Engineer: The target is an N-acetyltransferase from Bacteroidota: MLSISFSTFPTLHTPRLLLREITPDDAEAFFQLRTDERMLRYLARPAQKEISESVELIEKIRASFAQNEAVSWVICLRGQSKMIGDIAFWKMDKANHRTEIGYGLHPDYWRQGIMDEAMTAALEYCFKVLNFHSIEANTDPENEASGRLLEKHGFVQEAYFRENLYFEGRFLDSRIYSKINPYH

The starting minibinder is: SLTLEERKERFADAVDRAVEEGASAEEIIDLALDAAEEAIADDDISDDDINNFAASAFIYLAVYANRIERSLRRSASSPRELLALARRRRRR

Predicted complex (target, then binder):
């Protein structure tokens, strides 16, 4: 079984970014991200209706880290405090050395290489520090930009599930990617 | 003494200056080893925080261009190996 034991939050720096722990001060920015229609287009989850839902979600995210069950970074531009996105490893299957990646970025920051840079750092952490053997990503097939980003980072499509998700009266497909630890 | 985040920020700033000044991959790797040695030498920093710093430093360099990344991997293939190299240098 893979041993995961966090202590001080693993804040990461990149040339343009700060990847840090979410705090209660992020509640407004987080709420804006989780209600933006451009962000929600490819996600099978409803928009949050009240900022209190973001506060509660922040608490759950912090608790999951404290319990060694997930690690989630807020993405900020270096030198700025405003949350503009997030990237995380969750659904940690410690018996099989496997986890799932999730991420999002405010639309104003798309097509600037920001998520590409964040994903480079996060994948290195997951593989070289946490020592996971594989990472899964679950995407909406219509989200071609996410698929191209994953493929750029060496993920390979391994499954396509027809109508496996039910959301707001519709059945949606899923495209599943995986990446094997290149250092194993 | 410096906090963990101050060490990470100082290292990031030092690498940025070195890159702007045209430093070689080896010179930039020496910056990482110097910073790791300083953290190891500080009796007030825990082993967990030394490991945390090493991970941040290693990953910062890995995000830079292939030249730095390839040279780093030849010298140290992981944050744990970076710390091992720093400990050996410090004992000399």

Analyst: All structures and binding outcomes here are computed, not measured.

Engineer: Before I put the binder edit A62→V on the order sheet, does it hurt binding?

Analyst: No, it's predicted to be essentially neutral. Either side chain rests against target E124 from the binder's third helix, while binder F58 loses touch with target K128. We keep the starting design.

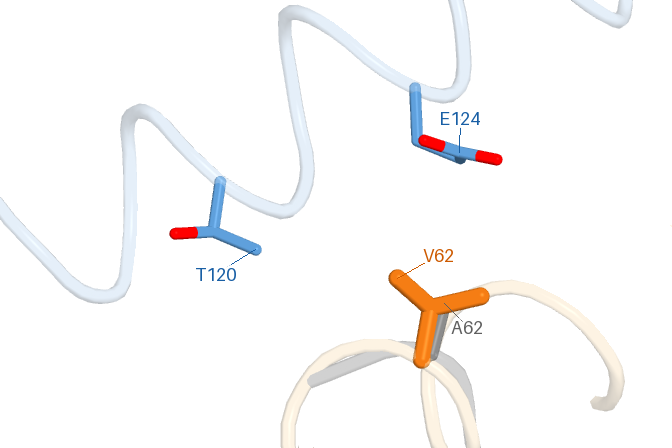
A62→V near target T120 and E124, with the old side chain gray, the new one orange and target residues blue. Here and below, any dashes link polar atoms that lie close in one sampled model; the discussion ignores those that don't recur across predictions.

Engineer: Would E5→M, F58→H, Y60→I and P79→Y together mature affinity?

Analyst: No, they erode predicted affinity. M5 trades a hydrogen bond to target H13 for packing, H58 gains one to target E124, and Y79 makes no lasting contact. Y60 covered target H13, T14 and P15 and hydrogen-bonded to R78, whereas I60 reaches only H13. Losing that ring may be the cost, though it isn't isolated.

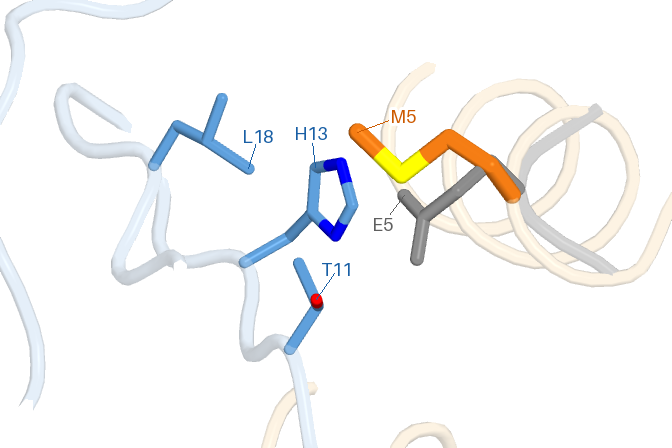
E5→M beside target T11, H13 and L18.

Engineer: Do L4→A, E9→A, D13→S and V63→A reduce affinity?

Analyst: Yes, predicted affinity drops sharply. A4 lets go of target T8, S13 loses the salt bridge to target R78, and position 9 only grazes the target either way. V63 nestled among target T14, P15, E117 and A121, but alanine keeps only P15. These losses probably add up.

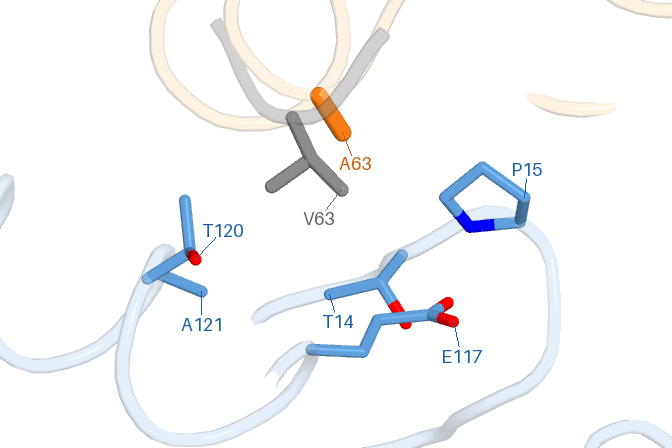
V63→A among target T14, P15, E117, T120 and A121.

Engineer: Before I order K8→R, D48→M, D49→Q and I59→E, do they hurt binding?

Analyst: Yes, predicted binding suffers badly, and the binder can't be placed reliably. The original K8, D48 and D49 held target T11, S7 and T8, respectively. I59 sat among target L12, A121, E124 and Y125, so burying a negative charge there is one plausible cause.

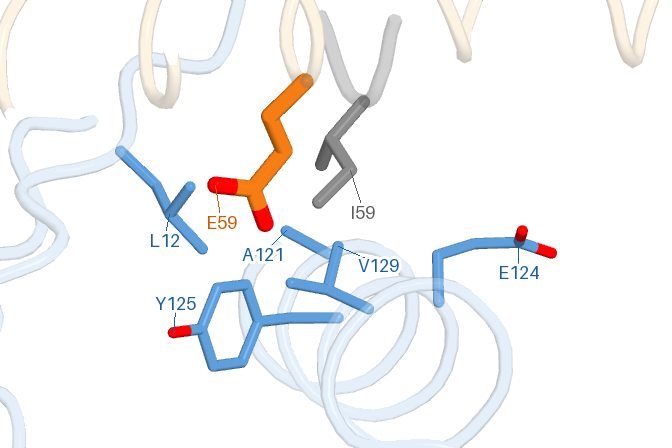
I59→E overlaid on the earlier pose, near target L12, A121, E124 and Y125.

Engineer: Would L4→I, A12→Q, I59→W and Y64→F count as affinity-maturing?

Analyst: No, predicted affinity erodes severely, again with no trustworthy pose. L4 lay against target T8 and Y64 against target P15, while A12 just brushed target R78. Tryptophan may be too bulky for the I59 site, but the other edits could contribute.

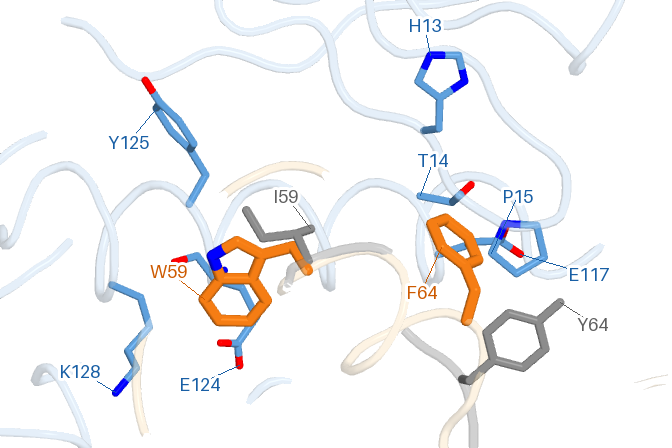
I59→W and Y64→F overlaid on the earlier pose, near target H13, P15, E124 and Y125.

Engineer: Does E20→A reduce affinity?

Analyst: No, predicted affinity seems steady. Neither side chain at this first-helix position engages the target, and the starting design remains the best so far.

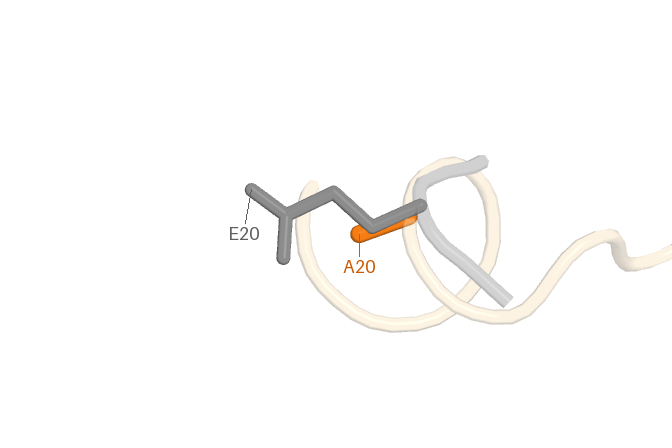
E20→A, with no target residue close enough to draw.

Engineer: Before D16→Q, A41→S, I45→M and A62→V go on the order sheet, do they hurt binding?

Analyst: No, they're predicted to help, and all carry forward as the best design so far. In the first helix, Q16 replaces a salt bridge to target R78 with a hydrogen bond and packing. Positions 41 and 45 stay off the interface, and V62, neutral by itself earlier, still leans on target E124. Q16 is a plausible contributor, but it isn't tested alone.

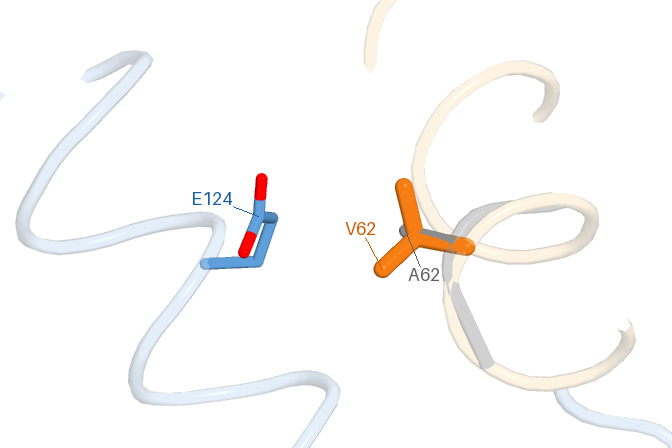
A62→V beside target E124.

Engineer: Would E5→L, K8→M, E9→A and A55→F mature affinity further?

Analyst: No, predicted affinity falls steeply, and the pose becomes uncertain. E5 and K8 both hydrogen-bonded to target T11, which leucine and methionine side chains cannot do. E9 and A55 only skimmed target H13 and V129, so a bulky F55 might also crowd the interface.

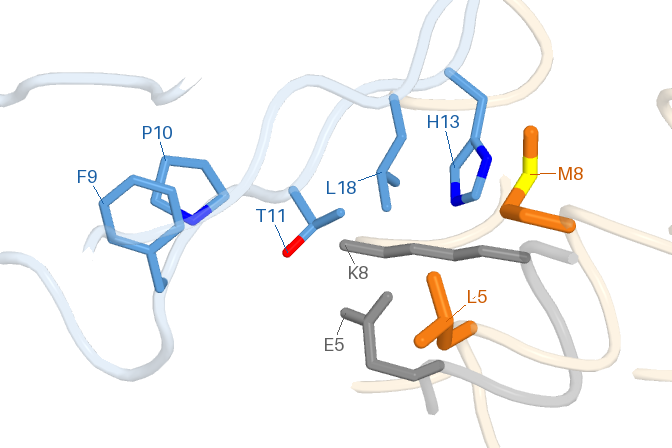
K8→M and E5→L near target P10, T11 and H13.

Engineer: Does F58→Y reduce affinity?

Analyst: No, it seems steady in the prediction. The ring still meets target E124, adding a hydrogen bond to it and contact with target K128. That brings no clear gain, so F58 stays.

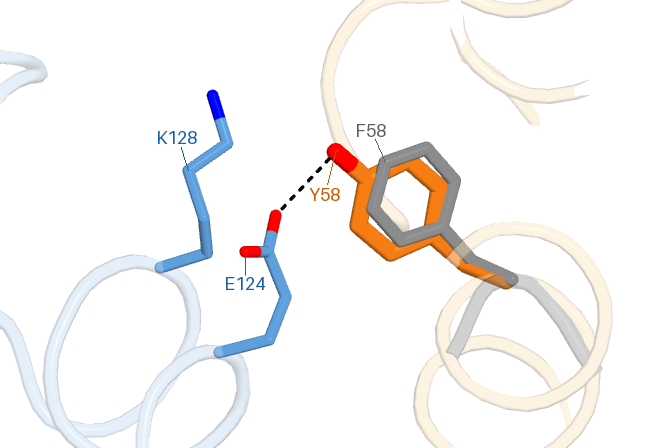
F58→Y beside target E124 and K128.

Engineer: Before I order A12→Q by itself, does it hurt binding?

Analyst: Yes, predicted binding suffers. A12 rested on target H13. Glutamine keeps that contact, adds a hydrogen bond and reaches target R78, while binder E5 also bonds to H13. These extra contacts don't explain the decline.

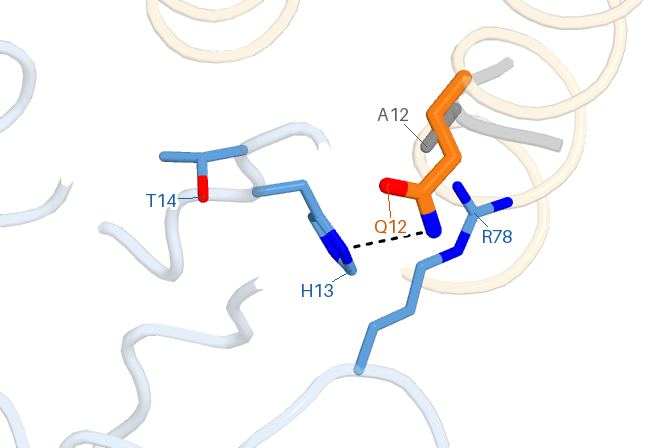
A12→Q near target H13, T14 and R78.

Engineer: Would S75→R be an affinity-maturing change?

Analyst: No, predicted affinity stays flat. Neither residue at this fourth-helix position makes a lasting target contact, so we keep serine.

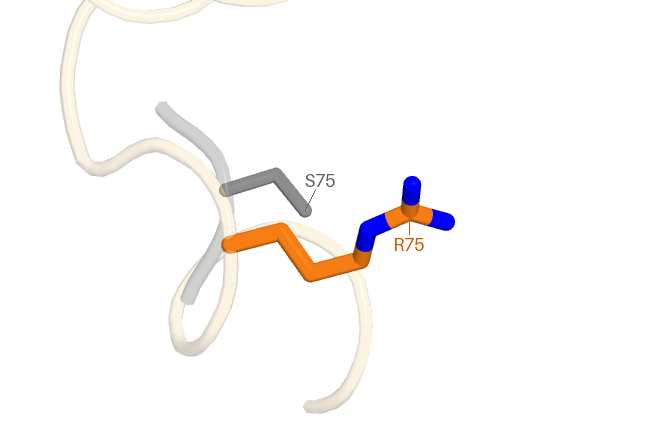
S75→R, with no target residue in drawing range.

Engineer: Do L4→I, D49→Y, N52→D and I59→L reduce affinity?

Analyst: Yes, the modelled decrease is large. I4 loses target T8, and Y49 and D52 touch it without the former hydrogen bonds. Unlike asparagine, aspartate cannot donate a hydrogen bond to the target backbone. L59 gains target L12 but gives up A121. The lost bonds are a likely factor, though no edit is isolated.

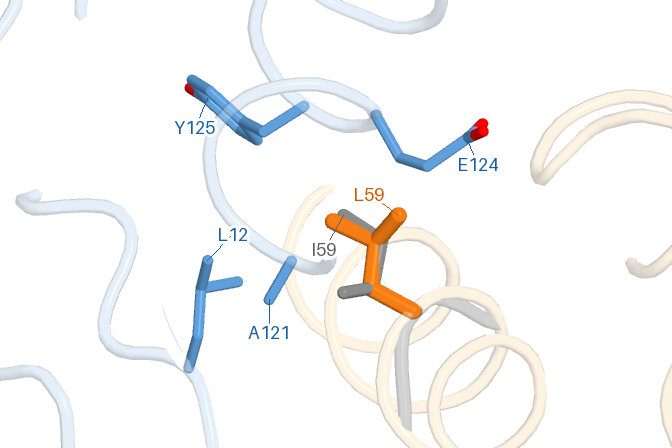
I59→L among target L12, A121, E124 and Y125.

Engineer: Before I order E5→L, N52→L, Y60→R and R70→K, do they hurt binding?

Analyst: Yes, predicted binding suffers greatly, leaving no dependable pose. The leucines remove polar groups that bonded to target T11 and the T8 and F9 backbone. R60 replaces the ring over target H13 through P15, and R70 had a salt bridge to target D116. The blame can't be apportioned.

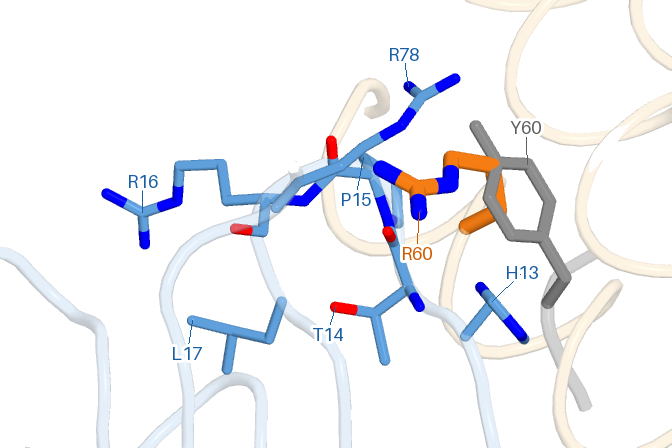
Y60→R overlaid on the earlier pose, near target H13, T14, P15 and R78.

Engineer: Would F58→L mature affinity?

Analyst: No, computed affinity stays flat. Leucine loses the contact with target E124, while binder R67 picks up one with target R16. Since tyrosine was neutral too, position 58 appears tolerant. We keep F58.

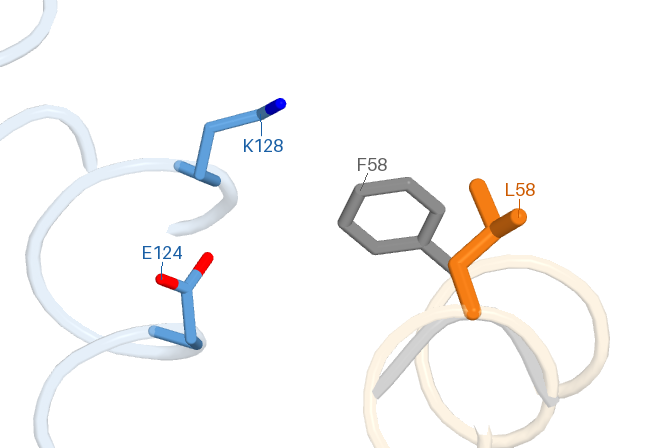
F58→L near target E124 and K128.

Engineer: Does N52→A reduce affinity?

Analyst: Yes, predicted affinity decreases. The hydrogen bonds from this third-helix residue to the backbone of target T8 and F9 vanish, and binder L4 and D49 lose T8 too. The amide apparently holds this target loop where other binder residues can reach it.

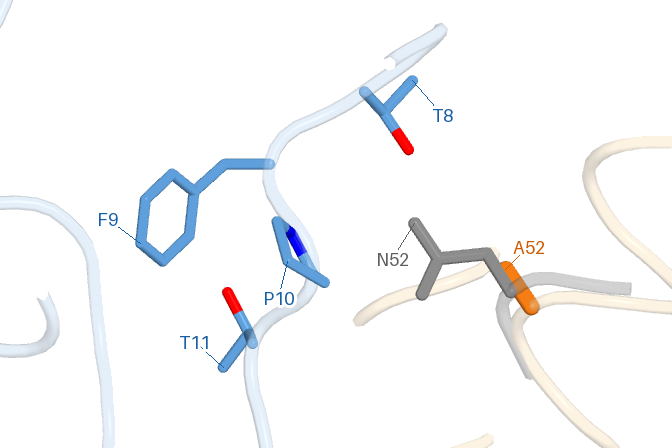
N52→A beside target T8, F9, P10 and T11.

Engineer: Before I order Q16→D, S41→A, S71→A and S75→K, do they hurt binding?

Analyst: Yes, binding is predicted to suffer. D16 restores the salt bridge to target R78 in place of glutamine's hydrogen bond and packing, and the other positions stay clear of the target. That supports a preference for Q16, although S41 also reverts and indirect effects remain possible.

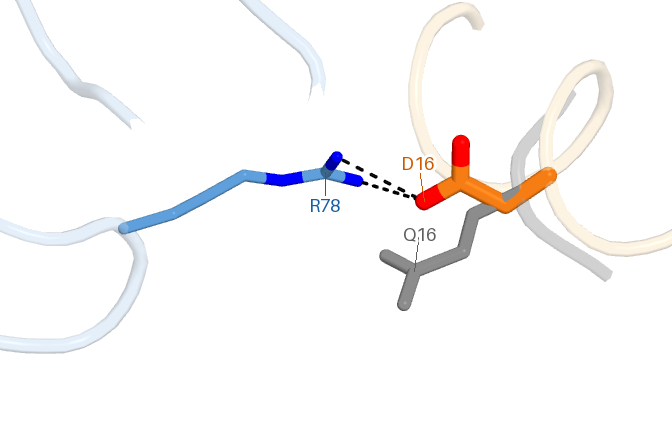
Q16→D beside target R78.

Engineer: Would R67→P be considered affinity-maturing?

Analyst: Yes, it matures predicted affinity and carries forward. R67, at the start of the fourth helix, touched target P15 but brought its positive charge close to target R16. Proline makes no lasting target contact. It may relieve that repulsion, and its rigid ring can suit a helix's first turn.

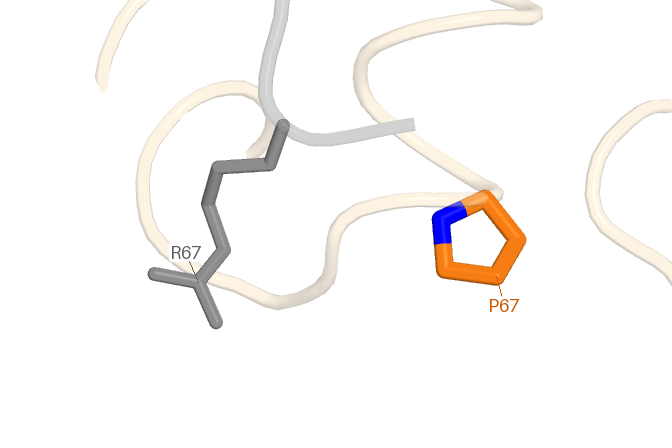
R67→P with the old binder overlaid on the new pose and no target residue close enough to draw.

Engineer: Which design comes out best overall?

Analyst: The one carrying D16→Q, A41→S, I45→M, A62→V and R67→P, with better predicted binding than the start and a confidently modelled interface: SLTLEERKERFADAVQRAVEEGASAEEIIDLALDAAEEAISDDDMSDDDINNFAASAFIYLVVYANPIERSLRRSASSPRELLALARRRRRR

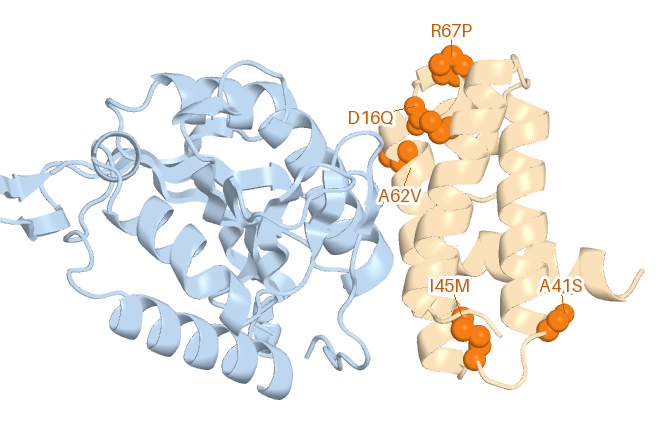
The final complex, with the target pale blue, the binder pale orange and side chains changed from the start as orange spheres.

Engineer: What does this target want from a binder?

Analyst: The predictions favor a fitted nonpolar patch on the binder's third helix: I59 against target L12, A121 and Y125, the Y60 ring across target H13 through P15, and V63 between target P15 and A121. That evidence comes from combined edits, so each residue's share is uncertain.

Around the patch, they favor polar partners. The clearest is the N52 amide on the backbone of target T8 and F9, accompanied by binder D49 on target T8, K8 on target T11 and E5 on target H13. Target R78 takes a salt bridge from binder D13 and seems to prefer glutamine at binder position 16. Binder R73 pairs with target E124 and Y183, though it was never varied.

They suggest avoiding charge or great bulk at binder position 59, a smaller side chain at 60 or 63, glutamine at 12, arginine at 67 near target R16, and loss of the hydrogen bonds to the target's T8 through T11 loop. Binder positions 20, 58, 62 and 75 tolerate the single edits tried.